The target is YhcF, a GntR-family DNA-binding transcriptional regulator from Sporosarcina, and the starting design is a nanobody. Every structure and binding effect described here is a computed prediction, and none has been measured.

Target sequence, possibly one domain of the protein: MLEMDGEKPIYVQIAEWLEREIIDETLKTDAKVYSQYQLAELFNINPATAGKGLTILLDAELIYKKRGLGTFVSADARKKLLAKRKDRTLRRLVHELLDEAKLLGIEEEQLFQLIRAERKERL

Starting nanobody: QVQLQESGGGLVQAGGSLRLSCAASGNTDDILIMGWYRQAPGKEREFVAAIAKNGLTRYADSVKGRFTISRDNAKNTVYLQMNSLKPEDTAVYYCASDSGEYWGQGTQVTVSS

A model of the two together, with the target as the first chain:
Amino acid sequence: MLEMDGEKPIYVQIAEWLEREIIDETLKTDAKVYSQYQLAELFNINPATAGKGLTILLDAELIYKKRGLGTFVSADARKKLLAKRKDRTLRRLVHELLDEAKLLGIEEEQLFQLIRAERKERL
Amino acid sequence: QVQLQESGGGLVQAGGSLRLSCAASGNTDDILIMGWYRQAPGKEREFVAAIAKNGLTRYADSVKGRFTISRDNAKNTVYLQMNSLKPEDTAVYYCASDSGEYWGQGTQVTVSS
Repeated sequence: MLEMDGEKPIYVQIAEWLEREIIDETLKTDAKVYSQYQLAELFNINPATAGKGLTILLDAELIYKKRGLGTFVSADARKKLLAKRKDRTLRRLVHELLDEAKLLGIEEEQLFQLIRAERKERL
Repeated sequence: QVQLQESGGGLVQAGGSLRLSCAASGNTDDILIMGWYRQAPGKEREFVAAIAKNGLTRYADSVKGRFTISRDNAKNTVYLQMNSLKPEDTAVYYCASDSGEYWGQGTQVTVSS
């Protein structure tokens, strides 16, 4: 569901919605993707706004056009999206860890030792 | 080409229920959105409900809480469960796919007071 007065522009939210469809494989490689008019109807938004969302994925080569036939999911789309999501999630978690370590006065080497110990216990 | 066939219309008393079905046939692999529209005599056709392939739904405000759209992707069939029907719901109900690219022939729903 879109947040009409949220922090992100509507067209960004449309792009993220489509990315999730690709990640969860509702839309698989070479599957037909929603047109701007289908998105406009489904979300009750301006087709131009929906089109901007599609353009984000087109520019990232996550989807591709076949002239006269529509828009389709690229072969590498899910792989690219999963890699991007993993990088973002790890970066966020590392930032949270470093912030807490600073608050607790834990030095970098102490933090590395903690990480190594935790890995060893999980093996 | 896609062909849409509605069924389930009829006459019902106010407060009653009906369930409409729409079966899609033909080249159906790329149908992403299915939905229902309705047209009362002398009025313009209006949106009722839509459902995306992933199950995301949208309803017109006039039917929220009373109507439920669902779809069976394996059967390429969409359903409209209509509860608490009102005389104002009297119309020809049309199944549509892909935002009106394909239309069924319609099924009459008549709600008597």

Residues are numbered sequentially along each chain, not by an antibody scheme. In the binder's CDR1, Leu32 rests on the target's loop residues Val33 and Tyr34, while Ile33 meets Tyr34 and Gln38. In CDR2, Ala52 and Leu56 cover a hydrophobic patch made of the target's Trp17, Tyr34, Leu42 and Phe43. Flanking them, Asn54 hydrogen-bonds to the target's Glu21, and Arg58 to its Asn44 and the backbone of Glu41. The target's Glu41 also bonds with framework Tyr37 and CDR3 Ser99, and its Gln38 with CDR3 Asp98.

Each step makes swaps in the binder and is compared with the reference, the best design so far.

Q: Ala52 lies against the target's Tyr34 and Leu42, and Ser99 bonds to its Glu41. What comes of leucine in place of Ala52 and glycine in place of Ser99?

A: The pair scores far below the reference, with no reliable binding pose. Leucine may crowd a space that suits alanine, though the two effects cannot be separated.

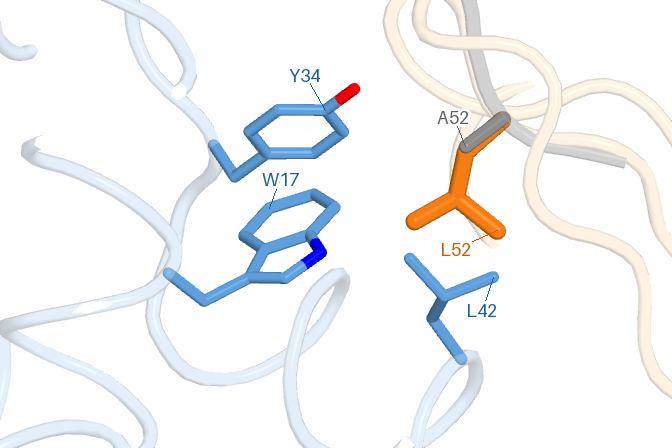
Leucine in place of Ala52 beside Trp17, Tyr34 and Leu42, with the old side chain gray, the new one orange and target residues blue. Each close-up shows one of several predicted models, with close polar atoms joined by dashes; the text counts only contacts that most of the models share.

Q: Leu56 covers the target's Trp17, Leu42 and Phe43, and Asp98 bonds to its Gln38. How do lysine in place of Leu56 and isoleucine in place of Asp98 fare?

A: Together they are expected to help, and both enter the reference. Lys56 covers the same patch, presumably with its hydrocarbon stem, and Ile98 leans on the target's Glu41. The binder's Arg58 gains a salt bridge to Glu41, while Ser99 loses its bond there. Removing a negative charge near that glutamate may contribute.

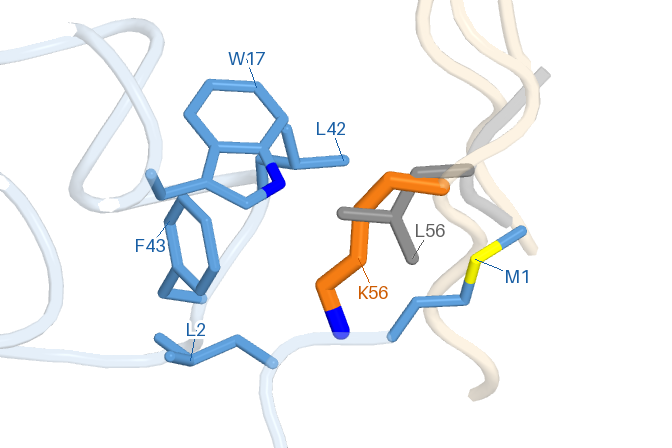
Lysine in place of Leu56, with the target's Trp17, Leu42 and Phe43.

Q: Arg58 bonds to the target's Glu41 and Asn44 and lies along Leu42. What about phenylalanine in place of Arg58?

A: This is expected to hurt badly, and no convincing complex emerges. A phenyl ring offers neither charge nor hydrogen-bond donors, which this polar edge of the site appears to need.

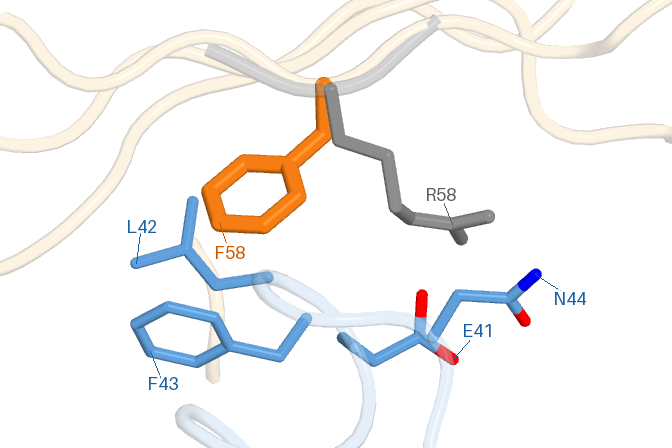
Phenylalanine in place of Arg58, near the target's Glu41, Leu42 and Asn44.

Q: Asp30 grazes the target's Lys32, and Ile33 contacts its Tyr34, Gln38 and Leu42. What happens with asparagine in place of Asp30 and leucine in place of Ile33?

A: The variant scores far below the reference and cannot be placed with confidence. Losing a negative charge near the target's lysine might matter, but these modest contacts do not explain so large a drop.

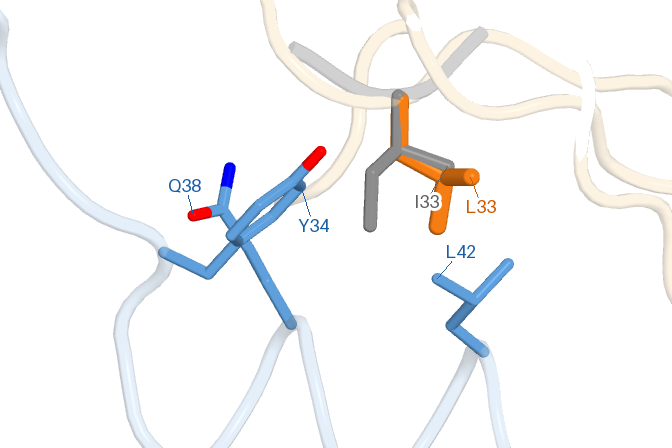
Leucine in place of Ile33, with the target's Tyr34, Gln38 and Leu42.

Q: Ile33 and Lys56 both touch the target's Leu42, the first near Tyr34 and the second near Trp17 and Phe43. What follows from phenylalanine in place of Ile33 and tyrosine in place of Lys56?

A: They are expected to hurt greatly, leaving the pose uncertain. Aromatic rings often suit hydrophobic surfaces, but one or both may be too broad here.

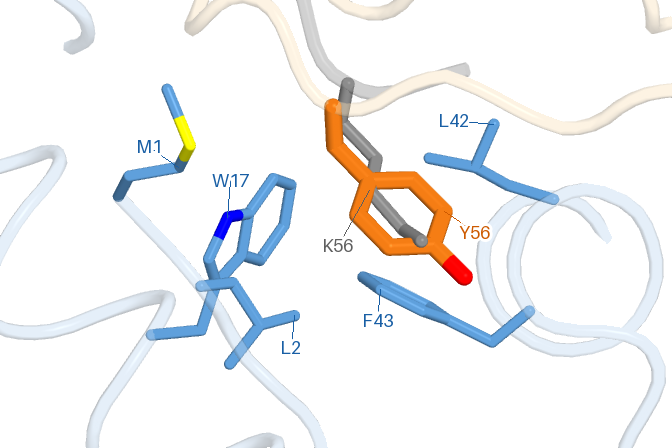
Tyrosine in place of Lys56, beside the target's Trp17, Leu42 and Phe43.

Q: Ile33 sits against the target's Tyr34, Gln38 and Leu42, and Ile98 against its Glu41. How does the design respond to lysine in place of Ile33 and asparagine in place of Ile98?

A: It scores far below the reference, without a dependable pose. Both swaps make a nonpolar contact polar, and burying a charge beside the target's Leu42 could be especially costly.

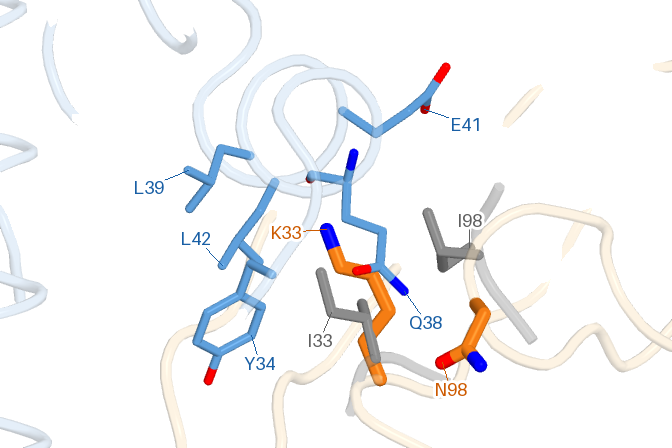
Lysine in place of Ile33 and asparagine in place of Ile98, among the target's Tyr34, Gln38, Glu41 and Leu42.

Q: Asn54 touches the target's Trp17 and hydrogen-bonds to its Glu21. What does glycine in place of Asn54 do?

A: It is expected to help, and Gly54 joins the reference. Glycine only brushes the target's Glu21, Thr26 and Tyr34, but the binder's Ala52 regains its packing on Tyr34. A smaller, more flexible residue may let CDR2 settle closer, outweighing the lost hydrogen bond.

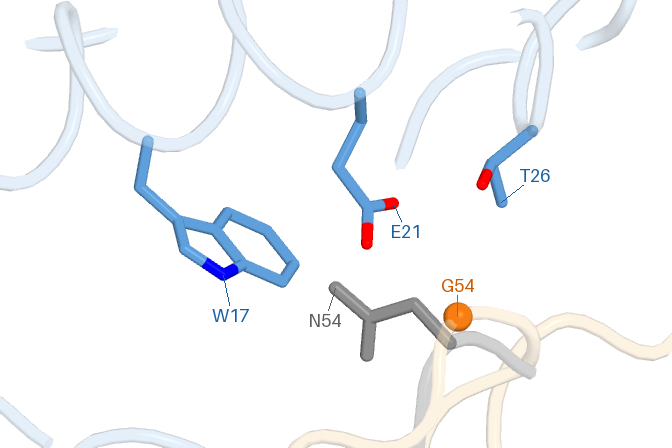
Glycine in place of Asn54, near the target's Trp17, Glu21 and Thr26.

Q: Ile33 meets the target's Tyr34, Gln38 and Leu42, while Arg58 bonds to its Asn44 and Glu41 backbone. What about tyrosine in place of Ile33 and methionine in place of Arg58?

A: The result scores far below the reference, and no trustworthy pose is found. Tyrosine may overfill its space, and methionine cannot make arginine's hydrogen bonds. Either could be responsible.

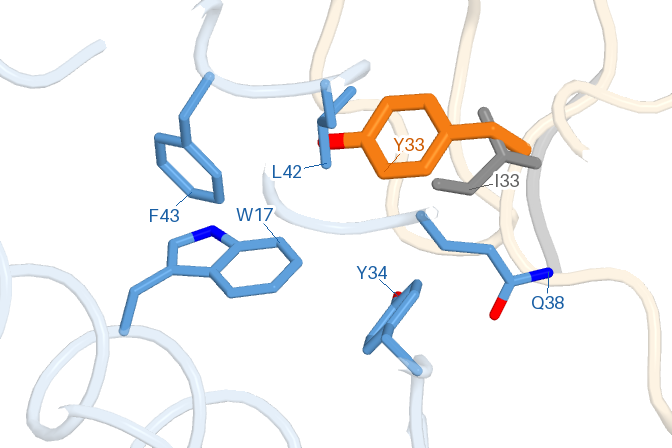
Tyrosine in place of Ile33, with the target's Trp17, Tyr34, Gln38 and Leu42.

Q: Arg58 spans the target's Glu41, Leu42 and Asn44. How does asparagine in place of Arg58 compare?

A: It scores below the reference. Asn58 keeps the bond to the Glu41 backbone and the contact with Leu42, but loses Asn44. A hydrogen-bond donor seems enough to preserve the pose, while arginine's reach and charge probably add more.

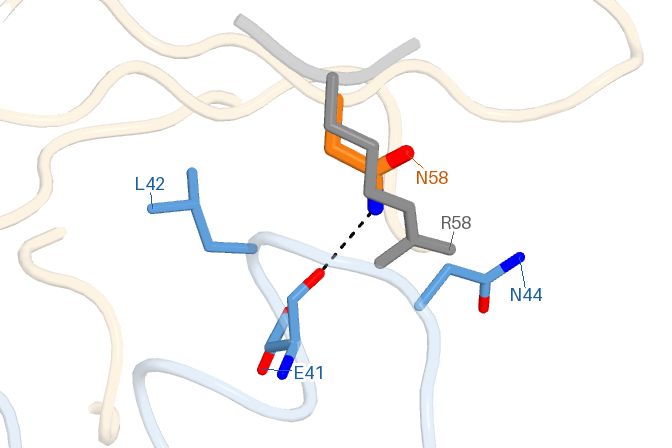
Asparagine in place of Arg58, by the target's Glu41, Leu42 and Asn44.

Q: Ala52 touches the target's Tyr34 and Leu42, and Lys56 its Trp17, Leu42 and Phe43. What comes of tryptophan in place of Ala52 and methionine in place of Lys56?

A: The pair is expected to hurt severely and yields no credible complex. Methionine resembles lysine's stem, so tryptophan's bulk is the likelier cause, though it is not tested alone.

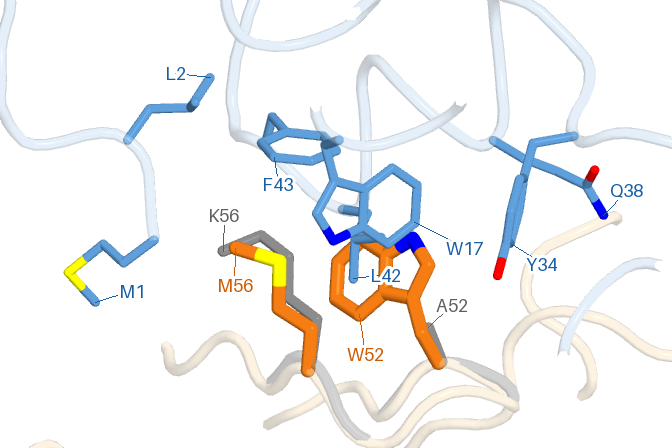
Tryptophan in place of Ala52 and methionine in place of Lys56, facing the target's Trp17, Tyr34, Leu42 and Phe43.

Q: Leu32 rests on the target's Val33 and Tyr34, and Gly54 skims its Glu21, Thr26 and Tyr34. What happens with tryptophan in place of Leu32 and serine in place of Gly54?

A: This scores far below the reference, with the binder's position unresolved. Tryptophan may not fit against the target's loop, or serine may take away the freedom glycine gives CDR2.

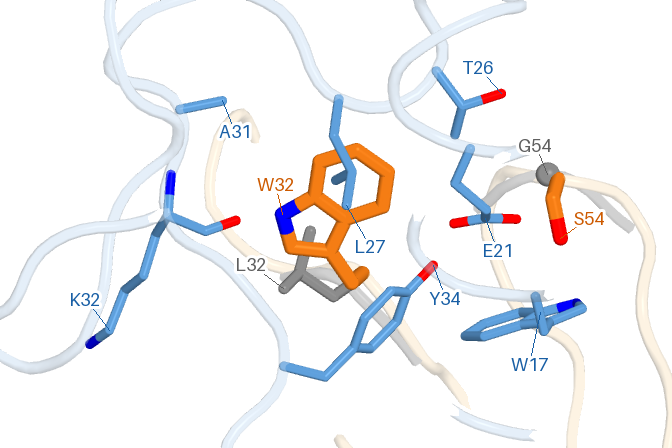
Tryptophan in place of Leu32 and serine in place of Gly54, near the target's Trp17, Glu21, Thr26 and Tyr34.

Q: Ile33 contacts the target's Tyr34, Gln38 and Leu42, and Ser99 now lies against Gln38. How do leucine in place of Ile33 and glycine in place of Ser99 fare?

A: The combination scores above the reference, and both swaps are carried forward. Leu33 keeps Gln38 and Leu42 but leaves Tyr34, Gly99 hardly reaches Gln38, and the binder's Ala52 comes off Leu42. Two backbone hydrogen bonds appear, from the binder's Lys53 to Tyr34 and its Ile98 to Gln38, suggesting a closer fit. Both swaps featured in earlier losing pairs, so those losses probably reflect their partners or surroundings.

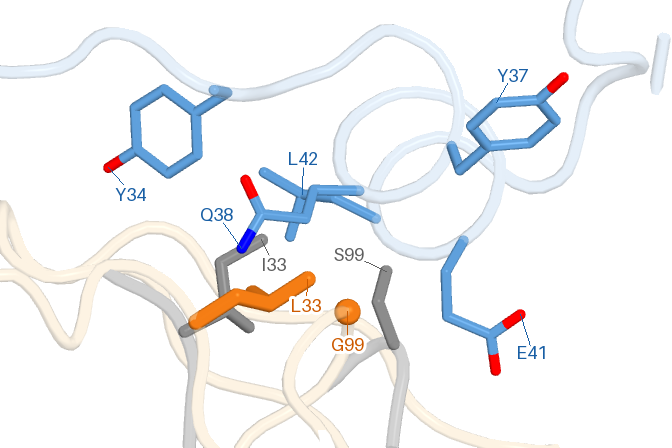
Leucine in place of Ile33 and glycine in place of Ser99, with the target's Tyr34, Gln38, Glu41 and Leu42.

Q: Lys53 touches the target's Thr26 and makes a backbone hydrogen bond to its Tyr34. What does tyrosine in place of Lys53 do?

A: It scores about level with the reference, which keeps lysine. The Thr26 contact goes, the backbone bond stays, and the binder's Asp29 and Leu32 pick up the target's Lys32. This position seems to work mainly through its backbone.

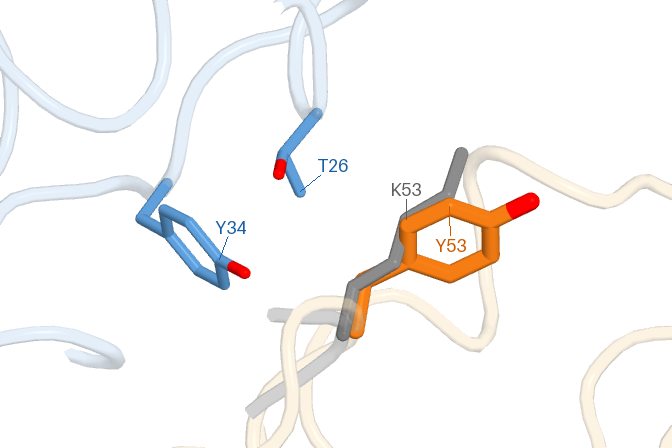
Tyrosine in place of Lys53, beside the target's Thr26 and Tyr34.

Q: Leu33 sits on the target's Gln38 and Leu42, and Gly99 just grazes Gln38. What about isoleucine in place of Leu33 and tryptophan in place of Gly99?

A: They are expected to hurt. Ile33 recovers the target's Tyr34, Trp99 lies on its Tyr37 and Gln38, and the binder's Ala52 returns to Leu42. However, Lys53 loses its backbone bond to Tyr34, so the added packing may come at the cost of a better seating.

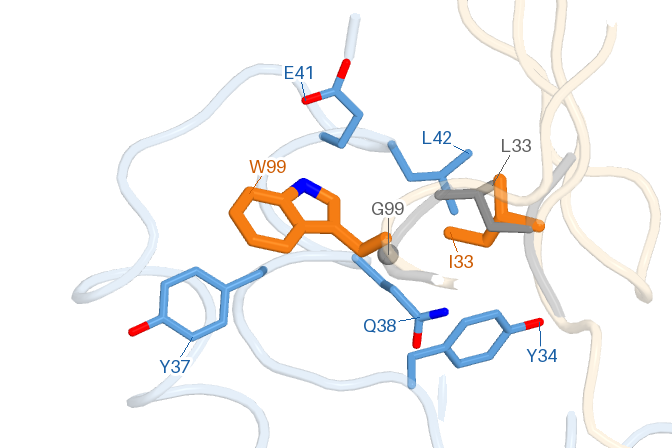
Isoleucine in place of Leu33 and tryptophan in place of Gly99, with the target's Tyr34, Tyr37, Gln38 and Leu42.

Q: Leu32 lies on the target's Val33 and Tyr34, while Thr57 has only faint contact with its Leu42. What follows from tryptophan in place of Leu32 and phenylalanine in place of Thr57?

A: The design scores far below the reference and has no well-defined pose. Trp32 now appears in two losing pairs, which suggests it is too large without proving it.

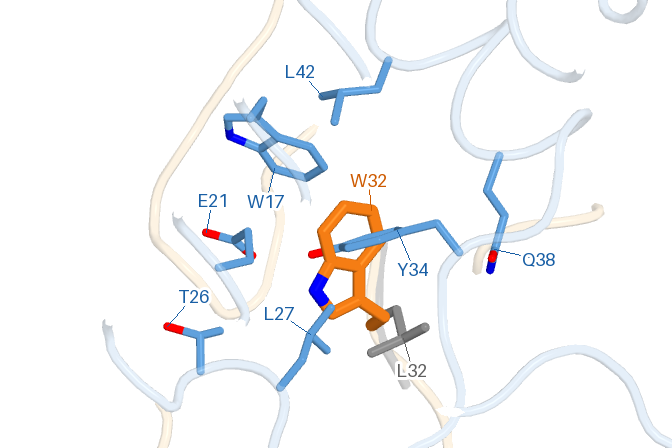
Tryptophan in place of Leu32, near the target's Leu27, Tyr34 and Gln38.

Q: Leu32 makes a nonpolar contact with the target's Val33 and Tyr34. What happens with glutamate in place of Leu32?

A: It is expected to hurt a great deal. Glu32 touches the target's Lys32 and Tyr34 and hydrogen-bonds to Gln38, but leaves Val33, and the binder's Lys53 loses Thr26. The new bond probably cannot repay the cost of stripping water from a charge and giving up hydrophobic packing.

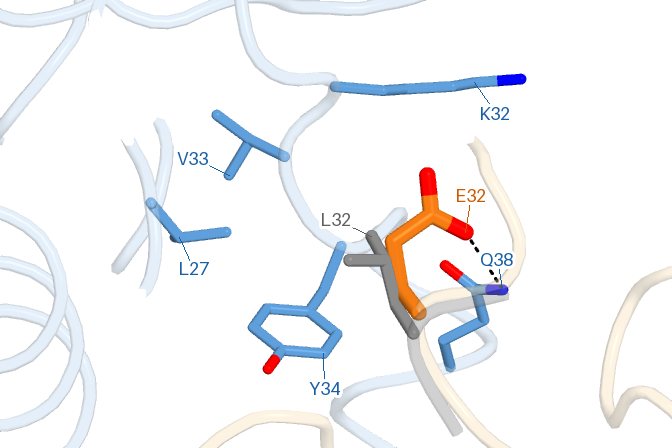
Glutamate in place of Leu32, among the target's Lys32, Val33, Tyr34 and Gln38.

Q: Lys56 stretches over the target's Trp17, Leu42 and Phe43. How does leucine in place of Lys56 compare?

A: The two score about the same, and lysine stays. Leu56 covers that patch and adds the target's Leu2. Aliphatic contact therefore seems to matter more than charge here, hinting that the earlier gain with Lys56 owed more to its partner, Ile98.

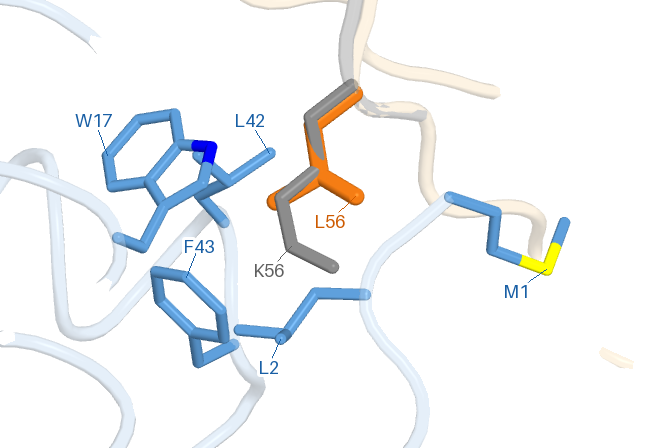
Leucine in place of Lys56, with the target's Leu2, Trp17, Leu42 and Phe43.

The best design overall carries Leu33, Gly54, Lys56, Ile98 and Gly99. It scores far above the start, and its interface is predicted with confidence.

Final nanobody: QVQLQESGGGLVQAGGSLRLSCAASGNTDDILLMGWYRQAPGKEREFVAAIAKGGKTRYADSVKGRFTISRDNAKNTVYLQMNSLKPEDTAVYYCASIGGEYWGQGTQVTVSS

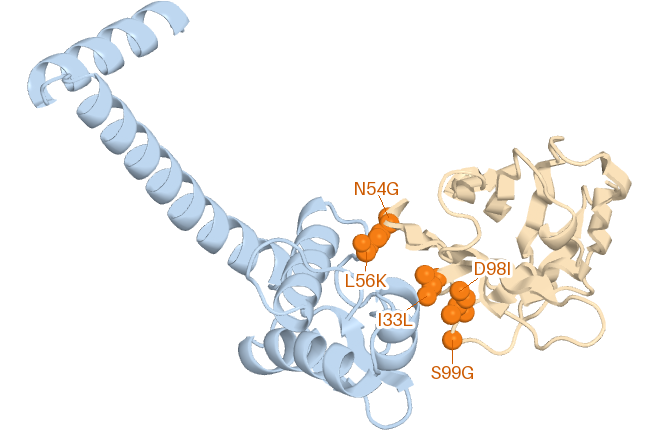
The whole final complex, with the target pale blue, the binder pale orange and side chains that differ from the start as orange spheres.

The predictions favor moderately sized aliphatic side chains on this target's hydrophobic surface. That means leucine at binder position 32 against the target's Val33 and Tyr34, leucine at 33 against Gln38 and Leu42, and lysine or leucine at 56 over Trp17, Leu42 and Phe43. At the polar edge they favor Arg58, which bonds to the target's Glu41 and Asn44, while the binder's Tyr37, Phe47 and Ile98 also gather around Glu41.

Small residues are preferred at binder positions 52, 54 and 99, probably leaving room for the backbone bonds from positions 53 and 98 to the target's Tyr34 and Gln38. Single swaps argue most clearly against a negative charge at 32 and against replacing Arg58, especially with a nonpolar ring. Paired swaps add a less certain warning against aromatic bulk at 32, 33, 52, 56 and 99, and against a charge at 33.